Engineer: The target is an 18 kDa heat shock protein from Planctomycetaceae.

Target sequence: MSASPSGPVTGSLERIRSEIGRLVDDAWTSGERAMDAIGLRRTSMPAIDVIEHADRVHVAVDLPGVTPESIDVSIVGNMLTVQGSYATILTEGGTTHLSERPRGTFKRLVPLPASVNSEDVRAESRNGVLQISVGKIETAKPRKIPVSGAQPMI

Starting minibinder, 70 residues: MSRRERRRIRRRLRELRAELRRLAQFFAERAAARDANGGDDPAAPSLADYREFGRLSDEFQILLEFLEAA

In silico complex, binder last:
């Protein structure tokens, strides 16, 4: 008799994985046909690291020139959202010859590797890097087992 | 932008949303499995899974902005 994980839920996940694979392949093919859409793929995606510690999850986001007041950080379940706007530079009255810096708004969804406590979140922007630290819930932390010993006399 | 191009973009957006939803569910399920197993999950999401989610999210946002601008 198959275990619960191998039942309908497992079969549904396998089918979903197969569908994702086909959609990814179709997206590559569509990308070749949609050369104009490739020109519209200006990535505003900031570089992100997700680092898991024993009690917390740390997320670092490269946001050069972005003021802390313009950054919105929120958590729903295990999904962290970072959004805001890149700093604008004065272009009025000038001629742009090259534009490679990220512009406009950004919205980055970041799955977290553990269940977290959305009430225990700290965020600080420093030197163009947003540092986010969120505490794990108690059941997601390693347990530390105290070791008791006998009296040290002897 | 033509009506055909707009329809193609909307179809792609629906596909991306479905893919992103399924991946988000995968991440949530693995986090819950880790919690149930004392912090261990041999099927934890890989670096590639994180990159795929990010790449799909970025494509979704770009196409949505393009559709709204048109």

Analyst: All structures and binding effects here are predictions from computer-generated interfaces, not measurements.

Engineer: Is binding gained or reduced with Y to I at position 50 of the binder?

Analyst: Reduced, by prediction. Y50, in the second helix, rests against target P111, while the isoleucine mutant has no reliable docking arrangement. Aromatic rings stack well on proline, which a branched aliphatic chain may struggle to imitate. The starting design remains the incumbent, our best so far.

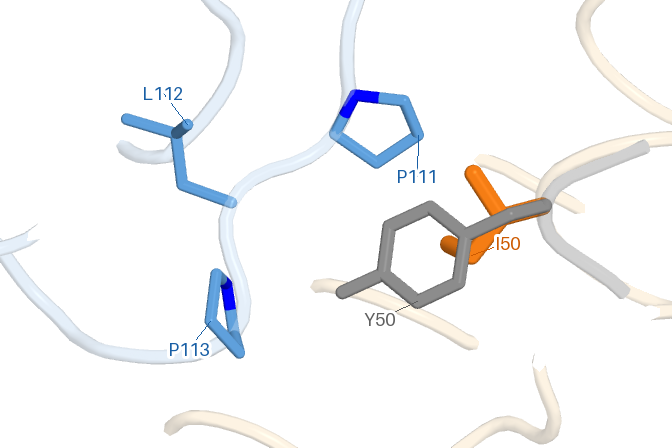
Y to I at position 50 near target P111, L112 and P113, with the old side chain gray, the new one orange and target residues blue. Each close-up shows one of several predicted models, with close polar atoms joined by dashes; the description keeps to bonds found in a majority of the models.

Engineer: Could S to Q at position 57 boost binding?

Analyst: Yes, a large gain is predicted. Serine makes no consistent contact. Glutamine lies against target W28, M45 and L109 and hydrogen-bonds to the L109 backbone, so its length and amide tip both seem useful. The binder also repositions, bringing its R21 against target G21 and its E29 into a salt bridge with target R17. This mutant becomes the incumbent.

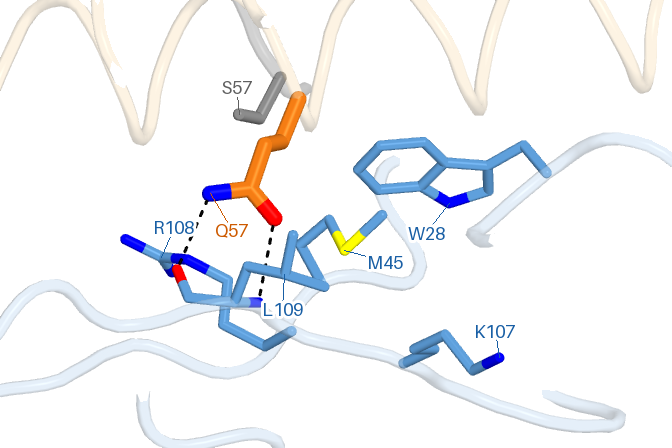
S to Q at position 57, with target W28, M45 and L109.

Engineer: Should F to W at position 53 keep, gain or lose binding?

Analyst: It is expected to lose binding. Both rings sit on target M79, L109 and P111, and tryptophan adds a hydrogen bond to the L109 backbone. However, the binder moves, and its R21 and E29 lose the contacts just gained. The larger ring may fit locally at the expense of the wider interface.

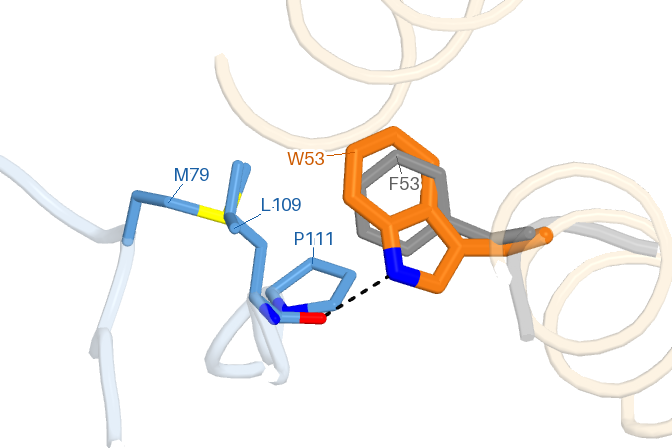
F to W at position 53, with target M79, L109 and P111.

Engineer: Say we put R to W at position 34. Gain, loss or no real change?

Analyst: A large predicted loss. R34, in the first helix, forms a salt bridge with target E52 and a hydrogen bond to the P113 backbone, despite the like charge of nearby K136. Tryptophan only grazes E52, P113 and A114. The binder shifts, and its D35 loses a hydrogen bond to target S115. Bulk is apparently no substitute for these polar links.

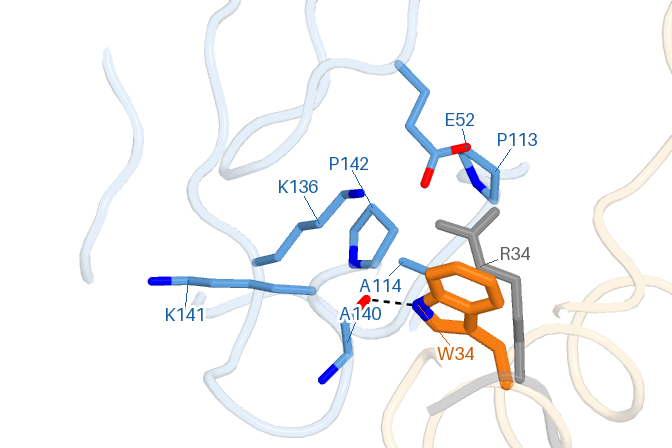
R to W at position 34, with target E52, P113, A114 and K136.

Engineer: What's the effect of A to E at position 24?

Analyst: Neutral, as modelled. Alanine hardly reaches target I20, V24 and M79, whereas glutamate settles against M79. But the binder moves, its R21 loses target G21 and D25, and its E29 stops resting on target R17. The changes may cancel, and the incumbent stays.

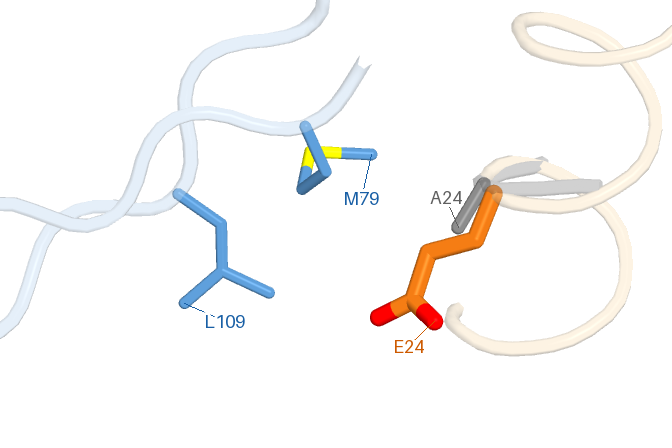
A to E at position 24, with target M79 and L109.

Engineer: Does A to L at position 24 improve on the incumbent?

Analyst: No, predicted binding declines sharply. Leucine meets target I20 and M79, seemingly a good hydrophobic match. Yet binder E29 comes off target R17, and binder D35 loses S115 and A140. Filling this gap may disturb the rest of the first helix, though the contacts don't fully explain why leucine fares so much worse than glutamate.

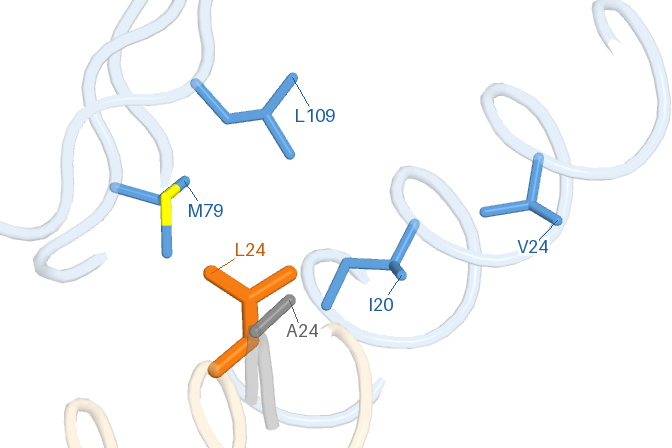
A to L at position 24, with target I20, V24 and M79.

Engineer: Is binding gained or reduced with G to L at position 54 plus D to N at position 58?

Analyst: Greatly reduced, in the prediction. Glycine just brushes target R108, and leucine does little more along R108, L109 and P111. D58 hydrogen-bonds to target T43 and rests on T43 and M45, all of which asparagine trades for a hydrogen bond to R108. Binder D35 also loses its bond to S115. Neither replacement can be blamed individually.

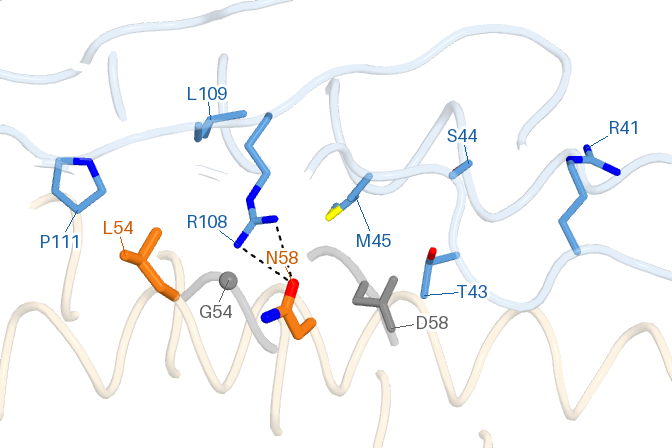
G to L at position 54 and D to N at position 58, with target T43, M45 and R108.

Engineer: Could Y to F at position 50 strengthen binding?

Analyst: No, computed binding stays about level. Phenylalanine keeps target P111 and adds P113. Elsewhere, binder E65 gains a salt bridge to target R41, while E29 loses target R17 and D35 loses its S115 bond. Taken with the isoleucine mutant, this suggests the ring matters more than the hydroxyl. The incumbent keeps Y50.

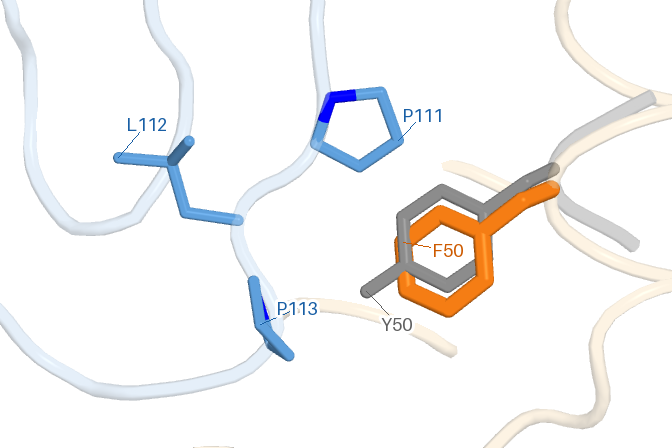
Y to F at position 50, with target P111, L112 and P113.

Engineer: Is Q to A at position 57 expected to keep, gain or lose binding?

Analyst: It is expected to lose a great deal. No dependable bound structure emerges. A methyl group can neither span target W28, M45 and L109 nor hydrogen-bond to the backbone, which supports reading glutamine as an anchor.

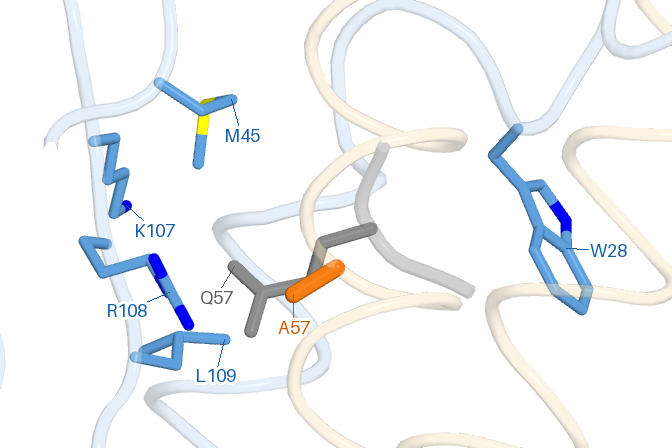
Q to A at position 57, with target W28, M45 and L109.

Engineer: Suppose we make R to Q at position 34. Gain, loss or no real change?

Analyst: A computed loss, though milder than with tryptophan. Glutamine only skims target E52 and P113, keeping neither of arginine's bonds. As the binder shifts, its E65 pairs with target R41, but its R21 and E29 lose G21 and R17. Polarity alone seems insufficient without arginine's reach and charge.

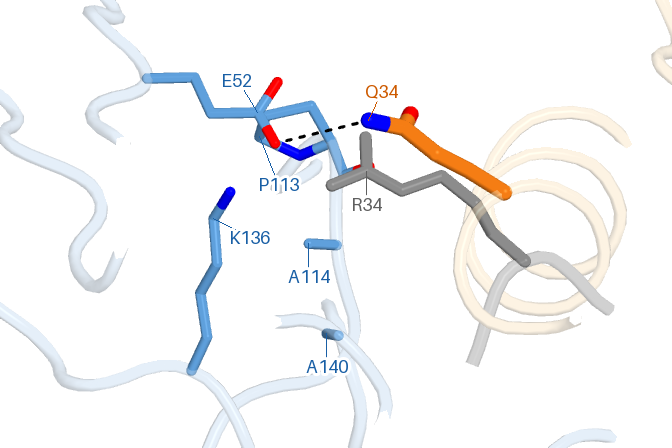
R to Q at position 34, with target E52, P113 and K136.

Engineer: What's the effect of A to F at position 24 with E to Y at position 68?

Analyst: Negative, by prediction. Phenylalanine gains contact with target N78 and M79. E68 lightly touches the target loop around R33, where tyrosine finds no lasting partner. The binder moves, separating its D35 from target A140 and its D58 from T43. The replacements' separate effects are unknown.

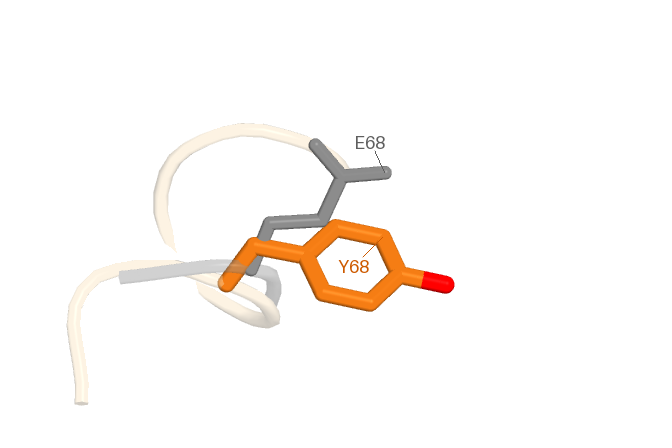
E to Y at position 68, with no target residue close enough to draw.

Engineer: Does L to V at position 20 with Q to Y at position 57 beat the incumbent?

Analyst: No, modelled binding falls steeply. Valine loses leucine's faint contact with target V24 and W28. Tyrosine retains L109 but gives up W28, M45 and the backbone hydrogen bond. The binder shifts, and its R21 and E29 lose G21 and R17. Losing glutamine is a plausible cause, but valine may contribute.

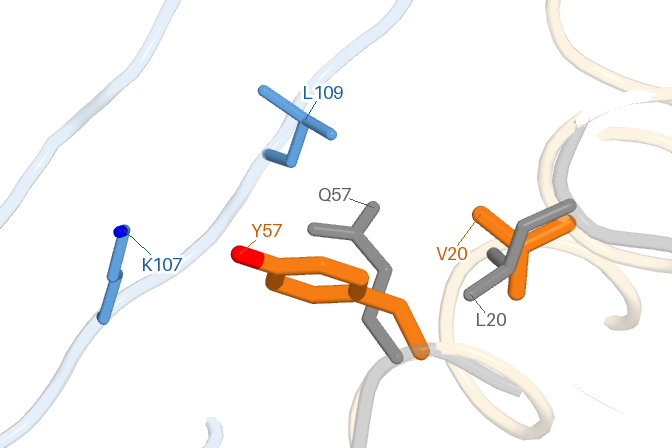
L to V at position 20 and Q to Y at position 57, with target K107 and L109.

Engineer: Is binding gained or reduced with A to E at position 32 plus E to N at position 65?

Analyst: Gained, according to the prediction. A32 has no regular partner, while glutamate lies against L13 and I16 in a target helix, presumably using its nonpolar stem. Position 65 stays peripheral, brushing target R33 and M35 instead of M35 and S44. The new packing could explain the gain, but neither replacement appears alone. Both enter the new incumbent.

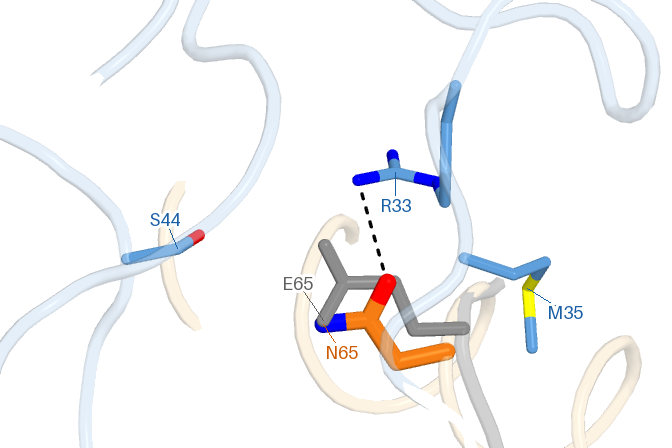
E to N at position 65, with target R33, M35 and S44.

Engineer: Could F to W at position 53 with E to A at position 68 boost binding?

Analyst: No, predicted binding drops a long way. Tryptophan again keeps target M79, L109 and P111 and bonds to the L109 backbone. Position 68 trades target S30 and R33 for M35. The first helix gains contacts, including binder L13 on target W28, but its L20 leaves W28, and its R17 and Q25 lose hydrogen bonds to the target backbone. That reshuffling may be costly, though the blame can't be divided.

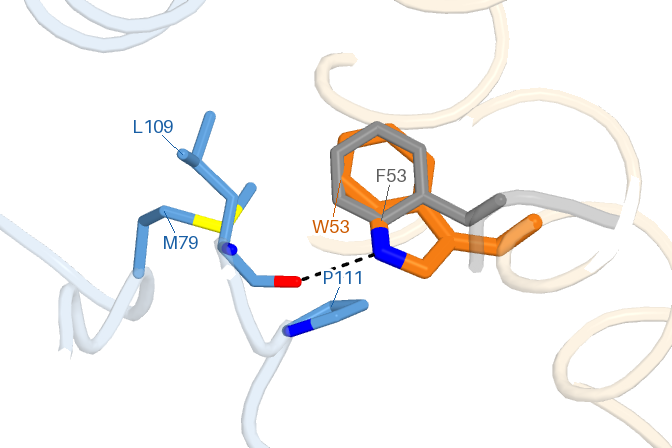
F to W at position 53, with target M79, L109 and P111.

Engineer: Would F to L at both positions 53 and 60 keep, gain or lose binding?

Analyst: It is predicted to lose heavily. L53 holds only target P111, dropping M79 and L109, and L60 loses phenylalanine's contact with target W28. Binder Y50 and D58 gain hydrogen bonds to the target backbone, but binder R17 and Q25 lose theirs. Together, the smaller side chains probably cover too little hydrophobic surface.

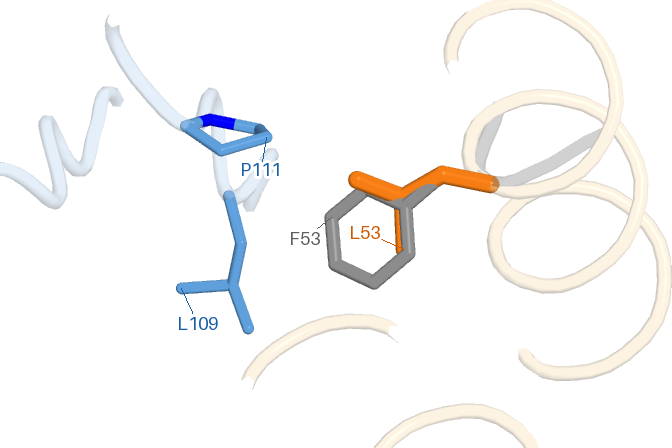
F to L at position 53, with target L109 and P111.

Engineer: Say we combine F to L at position 53 with D to Y at position 58. Gain, loss or no real change?

Analyst: A large predicted loss, with no trustworthy placement of the binder. The mutant removes both the ring on target M79, L109 and P111 and the aspartate bonded to T43. Without a reliable structure, the cause stays open.

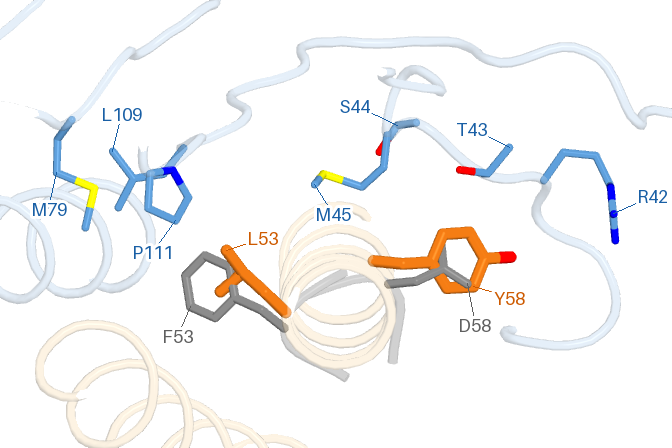
F to L at position 53 and D to Y at position 58, with target T43, M45, L109 and P111.

Engineer: Which design is best overall?

Analyst: The incumbent, with S to Q at position 57, A to E at position 32 and E to N at position 65. Its interface is modelled confidently, and its predicted binding is far better than the starting design's.

Final sequence: MSRRERRRIRRRLRELRAELRRLAQFFAERAEARDANGGDDPAAPSLADYREFGRLQDEFQILLNFLEAA

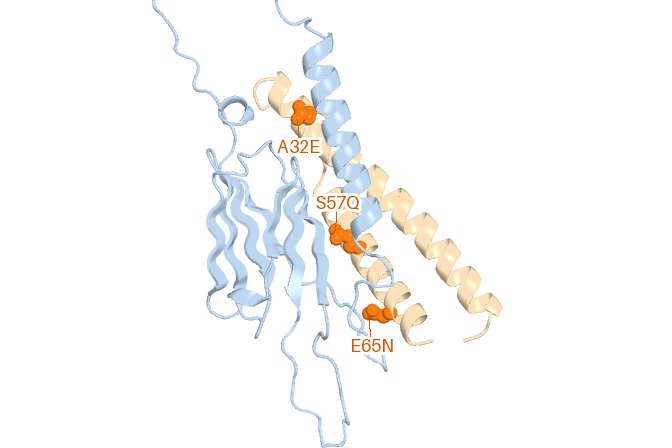
The final complex, with the target pale blue, the binder pale orange and side chains that differ from the start as orange spheres.

Engineer: What does this target want from a binder?

Analyst: The predictions favor glutamine at 57, reaching target W28 and the L109 backbone, and arginine at 34, linking target E52 and the P113 backbone. They favor tyrosine or phenylalanine at 50 against target P111, and phenylalanine at 53 over M79, L109 and P111.

Support for binder D58 at T43, F60 at W28, and the E32 and N65 pair is less direct, since those positions change only in double mutants.

The predictions argue against shrinking position 57, removing the charge at 34, or placing tryptophan at 53 or large hydrophobic residues at 24. An extra local contact often comes with losses elsewhere, so judge each replacement across the whole interface.